Shaping a Minibinder to the Surface of a PaaI Family Thioesterase

The surface this binder covers is a stretch of helix, flanked by strands and loops, on a PaaI family thioesterase from Alcaligenaceae. It mixes aromatic and aliphatic side chains with prolines, arginines and lysines. Our starting point is a helical minibinder of 93 residues.

The target sequence: MTRSVDPDDTNWRERSVPGLMDTLGPLLSKKDGDQWLYGLRIRQEHLNPFNIVHGGTITTLMDQTVSVVAWAHTHKSPCVTVQLNVSFLGSARLGDLLVASGRVVKATGSLLFVEGHIMVNENVIATAQGVMKRVNPN

The starting binder: GFDLEFNPEDFKDDESYEKAAAFLREAFDQLDEEGGVPTEKQRKDLQFALYNLQMAVLDVIEDEEEQEEAAEAAKEFQEKFNKVEAKAAEAAQ

Folding the sequences together gives this model.
């Protein structure tokens, strides 16, 4: 049994930007070495009818995570999701802290191949592979 | 519209969220004064700057007070952008 950790006690900071992630939010972030980790504390509205975390909640956090990673990798260029494949490997429940991270596996032309995972404590509850496309303003 | 030069190269540094905020502030000030509907390119430029500011809130800004100021600015500019998009949609009817 793990005691619930207050997100604000451990260098987790709330981030708020308008949109779907903030509706599910607050999104949490913290710096871990040279990368950022993203978090979401599970509340009742994040659950499916079986009272485990909704696949949509997982997918929203995953998409946000790989989007920021792709943005940073492209020298702050907007990126759109072309494909995001999520494998749901475990369950999360009310009060759990989802911890997401992502990386760019390869970038070629305007395409970025990304992957991410979401953990609860030491357990991987989801993985993803995706393709992001850099959007040129011109 | 507004009469501002947009250069995406201005947004490539960790400090570029400040340039994005400055662009948005000036653009919306001009839109408030002039009225009317920005062109499709001008709306894309606003969207690019707004996206950059919002992502910086999530990834780049470490200082808490600075992050909160940027987040509040992003919220304000999103609301203004939504009004611009609504006007553009109405004009297209």
């Amino acid at each position: 049994m793990t005691r619930s950790v207050d997100p604000d006690d451990t260098n987790w900071r709330e981030r708020s930007v308008p949109g779907l992630m903030d509706t599910l939010g607050p999104l949490l972030s913290k710096k871990d070495g040279d990368q950022w980790l993203y978090g979401l504390r599970i509340r009742q509205e994040h659950l499916n009818p079986f009272n485990i975390v909704h696949g949509g909640t997982i997918t929203t956090l995953m998409d946000q995570t790989v989007s920021v990673v792709a943005w940073a990798h492209t020298h702050k260029s907007p990126c759109v999701t072309v494909q995001l494949n999520v494998s749901f490997l475990g369950s999360a429940r009310l009060g759990d802290l989802l911890v997401a991270s992502g990386r760019v596996v390869k970038a070629t032309g305007s395409l970025l191949f990304v992957e991410g995972h979401i953990m609860v404590n030491e357990n991987v509850i989801a993985t993803a592979q995706g393709v992001m496309k850099r959007v040129n303003p011109n | 519209g507004f009469d501002l030069e947009f250069n995406p190269e201005d947004f490539k540094d960790d400090e570029s969220y400040e340039k994005a905020a400055a662009f948005l502030r000036e653009a919306f000030d001009q839109l408030d004064e002039e009225g009317g509907v920005p062109t499709e390119k001008q709306r894309k430029d606003l969207q690019f700057a707004l996206y950059n500011l919002q992502m910086a809130v999530l990834d780049v800004i470490e200082d808490e007070e600075e992050q909160e100021e940027a987040a509040e600015a992003a919220k304000e500019f999103q609301e203004k952008f939504n009004k611009v998009e609504a006007k553009a949609a109405e004009a297209a009817q």

Every structure and outcome here is computed, and none has been checked by experiment.

At the outset, the binder's third helix supplies much of the interface. Its Phe48 rests against target Pro78 and Pro137, its Met55 against target Ser67, Val68 and Trp71, and its Leu58 against a patch that includes target Val17, Gln64 and Val68. Substitutions always refer to the binder, and each round is built on the running best and compared with it.

We begin with Ala56Ser, Asp59Gly and Gln67Leu, which together are predicted to stabilize the complex. Asp59, in the loop after the third helix, lay against target Trp36, Val68 and Trp71 and hydrogen-bonded to Tyr38. Glycine retains only the backbone hydrogen bond to Trp36. Ser56 lightly brushes the target, and Leu67 leans on target Arg15 as glutamine did. Removing a charge from greasy surroundings may help, though no substitution is tested alone. All three are carried forward.

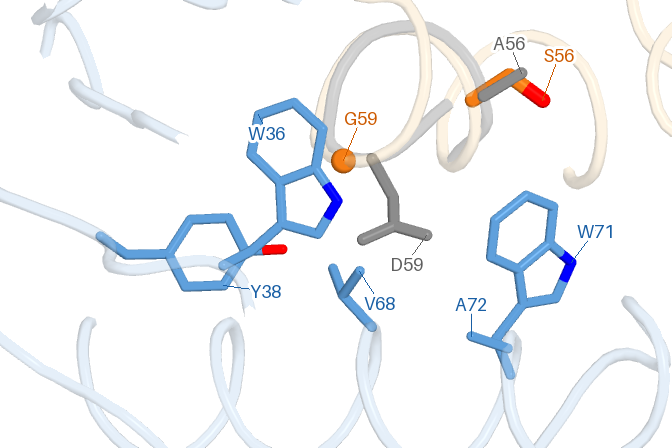
Asp59Gly and Ala56Ser near target Trp36, Tyr38, Val68 and Trp71, with old side chains gray, new ones orange and target residues blue. Dashes in these pictures mark polar contacts in a single prediction; a bond that most other predictions lack is treated as absent in the text.

The second round pairs Leu58Asn with Leu67Asp, and predicted affinity decreases sharply. Asn58 still meets target Val17, but binder Gln54 and Val57 lose their packing against it. Asp67, on the fourth helix, forms salt bridges with target Arg13 and Arg15, yet these do not rescue the pair. A polar amide may be a poor replacement for leucine in this largely nonpolar patch. Neither is kept.

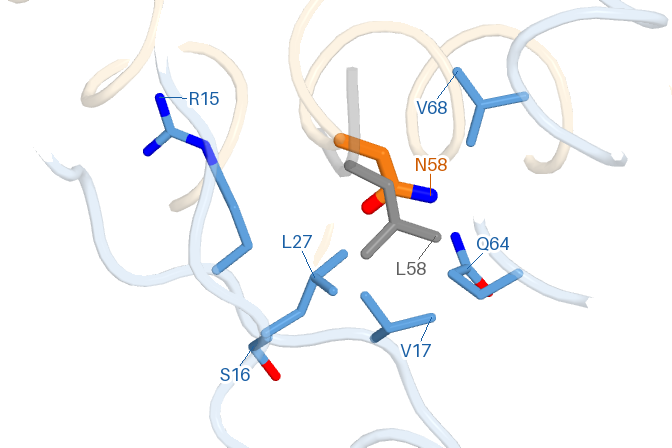
Leu58Asn beside target Arg15, Val17, Leu27, Gln64 and Val68.

Next come Met55Val and Val57Trp, strongly disfavored by the calculation. Met55 reached across the target helix, while Val57 sat against target Val17 and made a backbone hydrogen bond to Arg15. The variant cannot be placed reliably, so we have no new contacts to read. Valine may be too short at one position, or tryptophan too bulky at the other.

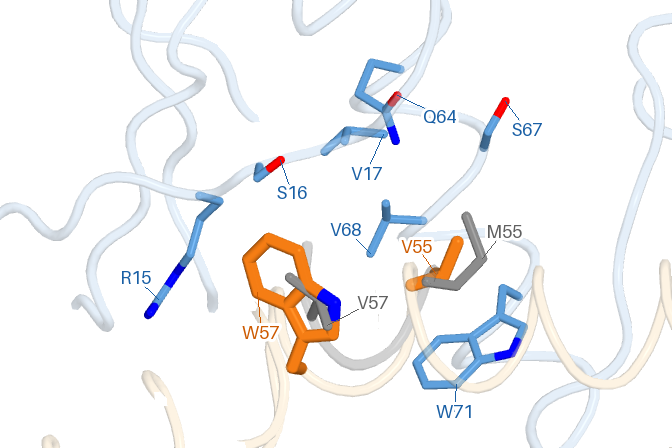
Val57Trp and Met55Val with target Arg15, Val17, Ser67, Val68 and Trp71.

With Pro8Leu and Ser56Trp, predicted affinity stays about level. Leu8, on the first helix, adds target Pro78 to the existing contact with Pro137, and Trp56 settles against target Trp71 and Lys76. Meanwhile, the backbone hydrogen bonds from binder Asp13 to target Lys76 and binder Gly59 to target Trp36 disappear. Gains and losses may cancel, and the running best stands.

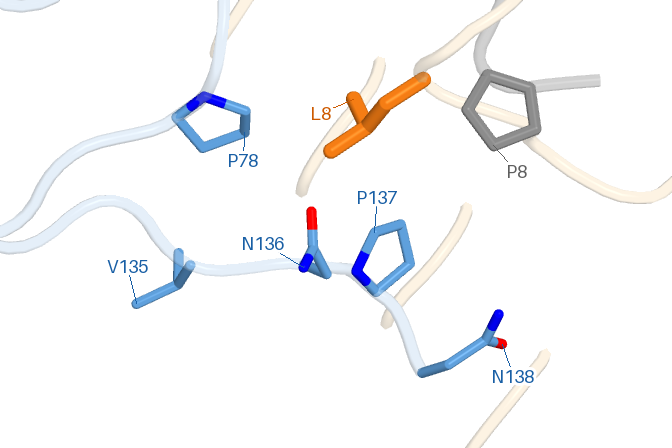
Pro8Leu near target Pro78, Val135 and Pro137.

Round five tries Gly59Gln and Gln78Tyr, and the calculation is essentially indifferent. Gln59 preserves the backbone bond to target Trp36 and restores packing against Trp36 and Val68. Tyr78, on the fourth helix, covers target Pro18 as glutamine did. Position 59 apparently has room for a neutral side chain without needing one. We keep neither substitution.

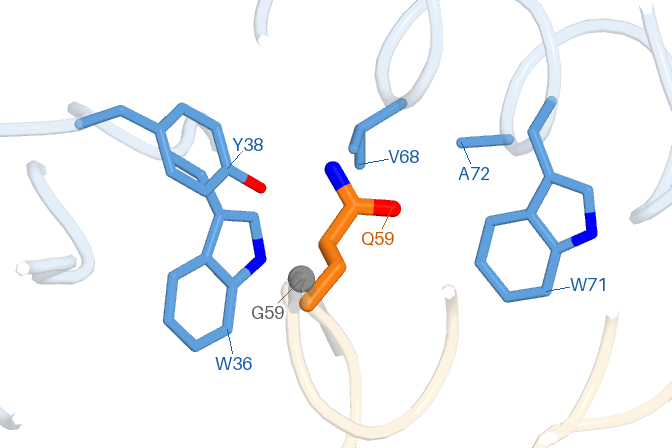
Gly59Gln beside target Trp36, Tyr38, Val68 and Trp71.

Phe48Val, Tyr51Ala, Gln54Val and Val57Phe, all on the third helix, are predicted to diminish binding greatly. The two original aromatics covered target Pro78, with Phe48 also reaching Pro137 and Tyr51 reaching Trp71. Gln54 and Val57 both met target Val17. No trustworthy arrangement emerges for the variant. This is another large aromatic at 57 in a design that fares badly, but its companions could equally be responsible.

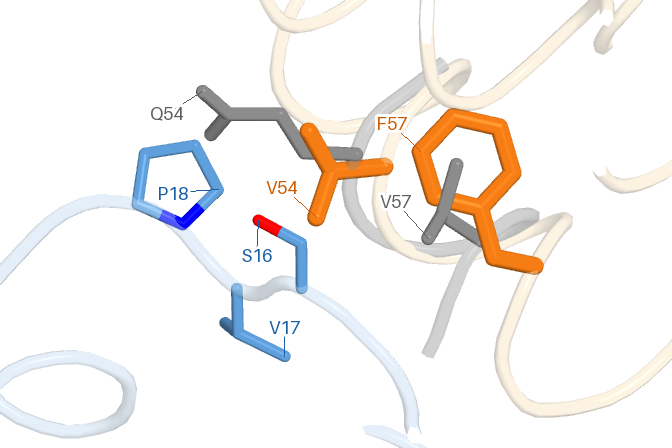
Val57Phe and Gln54Val near target Ser16, Val17 and Pro18.

Now we take Ser16Gly and Tyr51Val, and predicted affinity increases. Val51 keeps the contact with target Pro78 but gives up tyrosine's packing against Trp71 and its hydrogen bond to the Cys79 backbone. Binder Asn52 gains hydrogen bonds to target Trp71 and the Lys76 backbone, and binder Leu58 regains a backbone bond to target Tyr38. Gly16, on the second helix, loses serine's faint contact with target Lys76. Smaller side chains perhaps let their neighbors seat better. This pair joins the running best.

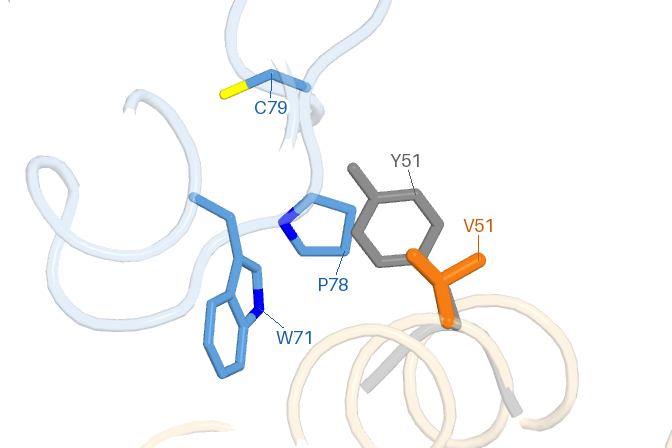
Tyr51Val with target Trp71, Pro78 and Cys79.

The eighth round combines Phe11Tyr, Lys41Arg, Phe48Trp and Leu58Asp, a set predicted to destabilize the complex severely. Phe11 only grazed target Lys76 and Lys41 had no persistent partner, whereas Phe48 and Leu58 both had nonpolar contacts. The variant's placement is too uncertain to interpret. A carboxylate near target Val17 and Val68 is a plausible liability, because shielding a charge from water is costly, though tryptophan might also crowd the target prolines.

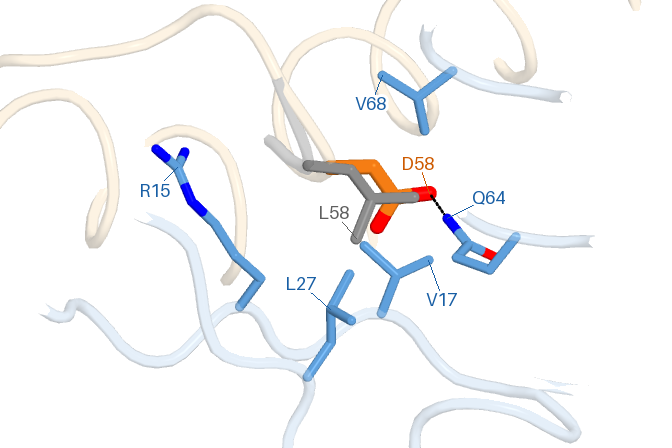
Leu58Asp among target Arg15, Val17, Leu27, Gln64 and Val68.

For Phe11Glu, Lys41Glu and Asn52Leu, the calculation shows a steep decrease in affinity. Neither glutamate finds a lasting partner. Leu52 lies against target Trp71 and Lys76, but its side chain cannot make the hydrogen bonds that asparagine made there, and binder Lys12 loses target His75. The missing bonds offer one explanation, and replacing Phe11 could also unsettle the first helix. We discard the set.

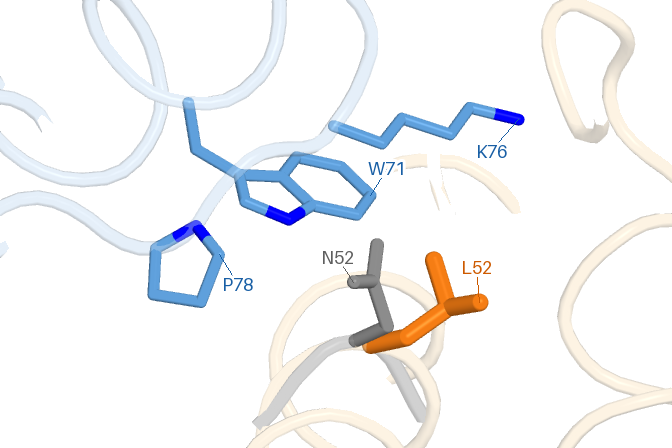
Asn52Leu beside target Trp71, Lys76 and Pro78.

Then come Phe11Lys, Lys41Arg, Phe48Tyr and Glu62Ser, which are heavily disfavored by the calculation. Tyr48 extends its reach to target Val135 and Asn136, Lys11 makes no stable contact, and Arg41 just skims target Asn138. In the loop, Ser62 exchanges glutamate's salt bridge to target Lys31 and packing against Trp36 for a backbone bond to Arg13. Binder Leu58 also loses target Tyr38 and Gln64. Those losses may outweigh anything the tyrosine adds.

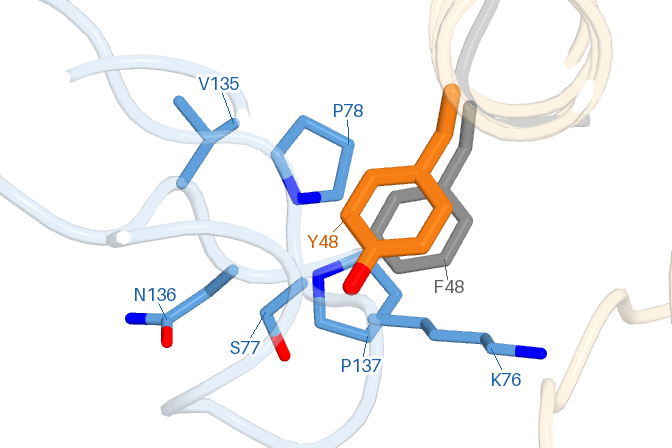
Phe48Tyr near target Pro78, Val135, Asn136 and Pro137.

In round eleven, Phe6His, Lys12Phe, Phe48His and Ser56Thr are predicted to diminish binding substantially. His48 meets target Val135 and hydrogen-bonds to the Asn136 backbone, but leaves Pro78 and Pro137. His6 loses a slight contact with target Pro137, Phe12 gives up target His75, and Thr56 remains marginal, like serine. Proline rings pack well against aromatic faces, so uncovering them may be part of the cost.

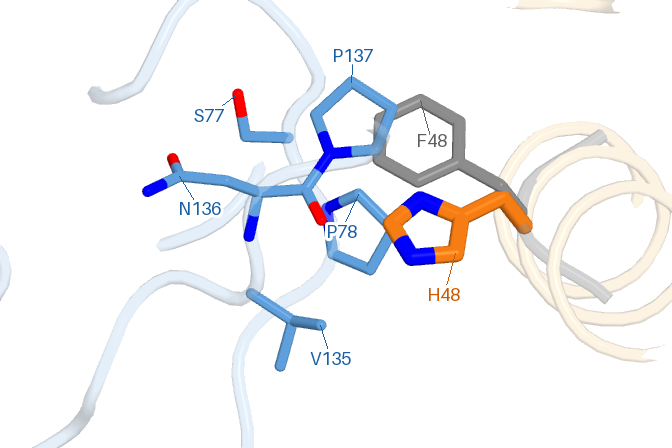
Phe48His with target Pro78, Val135, Asn136 and Pro137.

Thr39Ser and Asp45Gln leave predicted binding much as it was. Neither position, one in a loop and the other on the third helix, engages the target consistently before or after. Binder Asn52 picks up target Pro78, to no evident benefit, and the running best is unchanged.

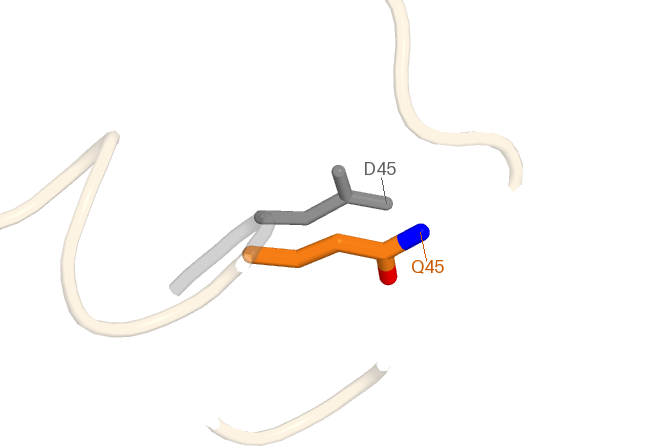
Asp45Gln, with no target residue close enough to be drawn.

When Phe6Tyr is paired with Tyr17His, predicted affinity decreases. Tyr6, in the opening loop, loses phenylalanine's glancing contact with target Pro137, and position 17 has no regular target partner in either form. Elsewhere, binder Asn52 loses its hydrogen bond to target Trp71, while binder Phe48 gains target Val135 and Asn136. The contacts give no clear explanation, and we set the pair aside.

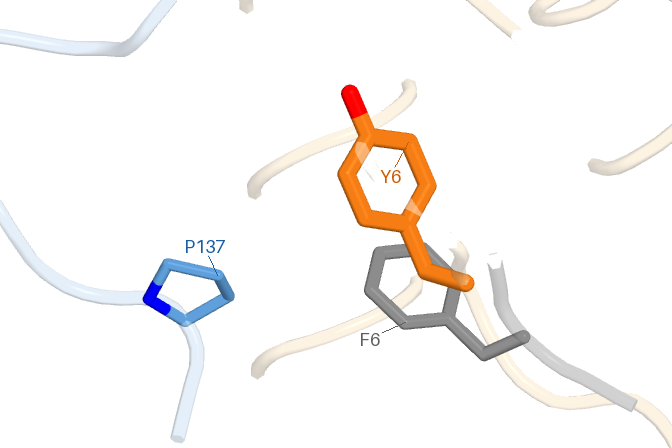
Phe6Tyr near target Pro137.

Round fourteen brings Pro8Ala and Leu58Glu, predicted to destabilize the complex by a wide margin. Ala8 holds on to target Pro137, as proline did. Glu58 still meets target Val17 and hydrogen-bonds to Gln64, but loses packing against Val68 and the backbone bond to Tyr38. Asparagine, aspartate and glutamate at 58 have now each accompanied a large decline. That suggests a need for a hydrophobic side chain, although none was tried alone.

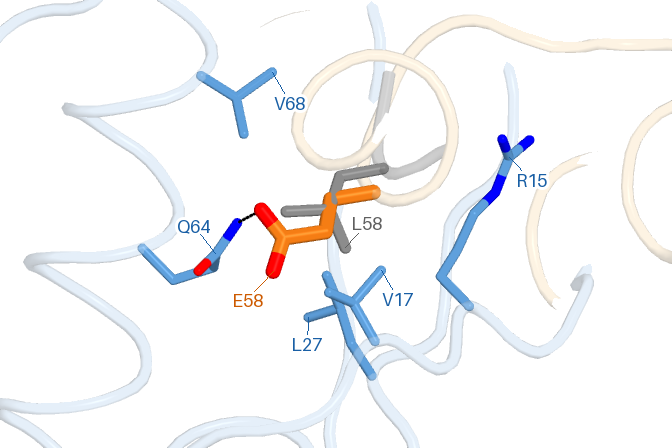
Leu58Glu among target Arg15, Val17, Leu27, Gln64 and Val68.

Phe6Tyr, Gln30Lys, Asp45Gln and Val60Gly together are predicted to boost binding. This time Tyr6 lies against target Pro137 and hydrogen-bonds to its backbone. Gly60 gives up valine's packing against target Trp71, while Lys30 and Gln45 have no steady partners. Binder Asp14 gains a backbone bond to target Lys76, although binder Asn52 loses its own bond there and binder Leu58 loses target Tyr38. Since Tyr6 also appeared in a disfavored design, any benefit seems to depend on context, perhaps on a more flexible loop at 60. All four are carried forward.

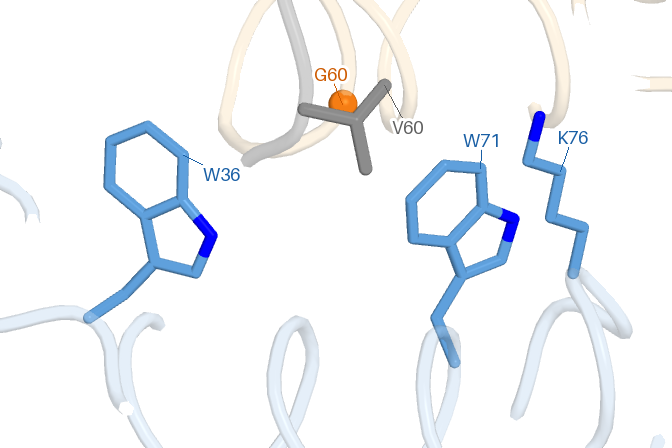
Val60Gly beside target Trp36, Trp71 and Lys76.

With Asp14Lys and Glu64Lys, the calculation finds no meaningful change in affinity. Lys14 maintains the hydrogen bond to target Lys76, which runs through the backbone and so needs no particular side chain. Lys64 loses glutamate's salt bridge to target Arg13 and scarcely meets it. That bridge appears dispensable here, but the pair offers no advantage and is not kept.

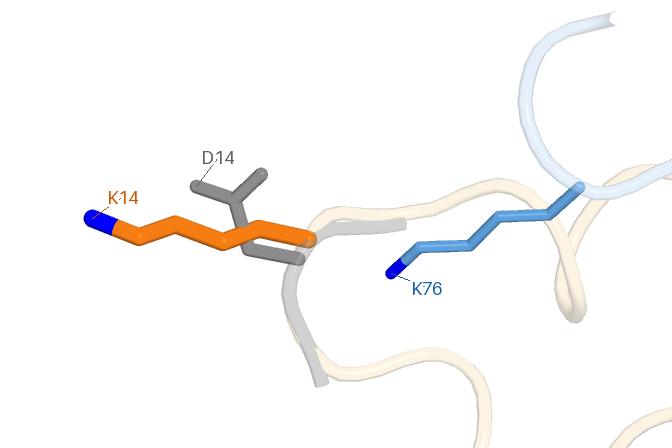
Asp14Lys near target Lys76.

The best design overall is therefore the one from round fifteen. It carries Phe6Tyr, Ser16Gly, Gln30Lys, Asp45Gln, Tyr51Val, Ala56Ser, Asp59Gly, Val60Gly and Gln67Leu. Its interface is modelled with confidence, and it is predicted to bind far better than the start.

Its sequence: GFDLEYNPEDFKDDEGYEKAAAFLREAFDKLDEEGGVPTEKQRKQLQFALVNLQMSVLGGIEDEEELEEAAEAAKEFQEKFNKVEAKAAEAAQ

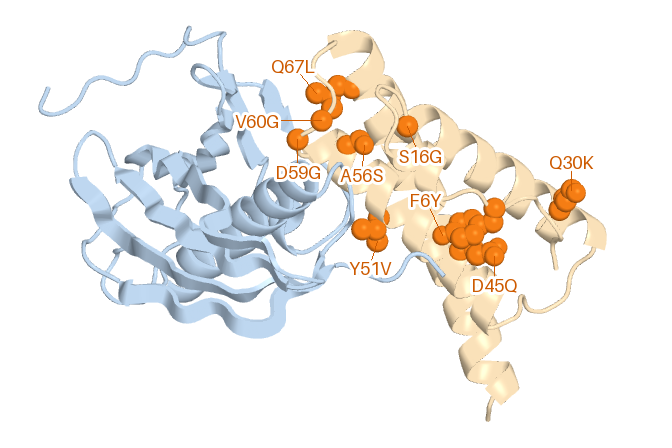
The whole final complex, with the target pale blue, the binder pale orange and side chains that differ from the start as orange spheres.

So what does this target want from a binder? Bearing in mind that substitutions always came in groups, the predictions favor a largely nonpolar face on the third helix: Phe48 over target Pro78 and Pro137, a compact Val51 beside Pro78, Met55 across the target helix, and Val57 and Leu58 against target Val17. Around that face they favor well-placed polar partners, with binder Asn52 bonding to target Trp71 and binder Glu62 pairing with target Lys31. Glycines at 59 and 60 suit the loop, and tyrosine at 6 can engage target Pro137 in the right setting.

The predictions argue against polar or acidic side chains at 58, large aromatics at 57, and replacing Phe48 or the binder's peripheral Phe11. Extra bulk at 8, 56, 59 and 78 is tolerated without predicted gain. For this surface, the calculations favor preserving the hydrophobic contacts and trimming selected side chains beside them.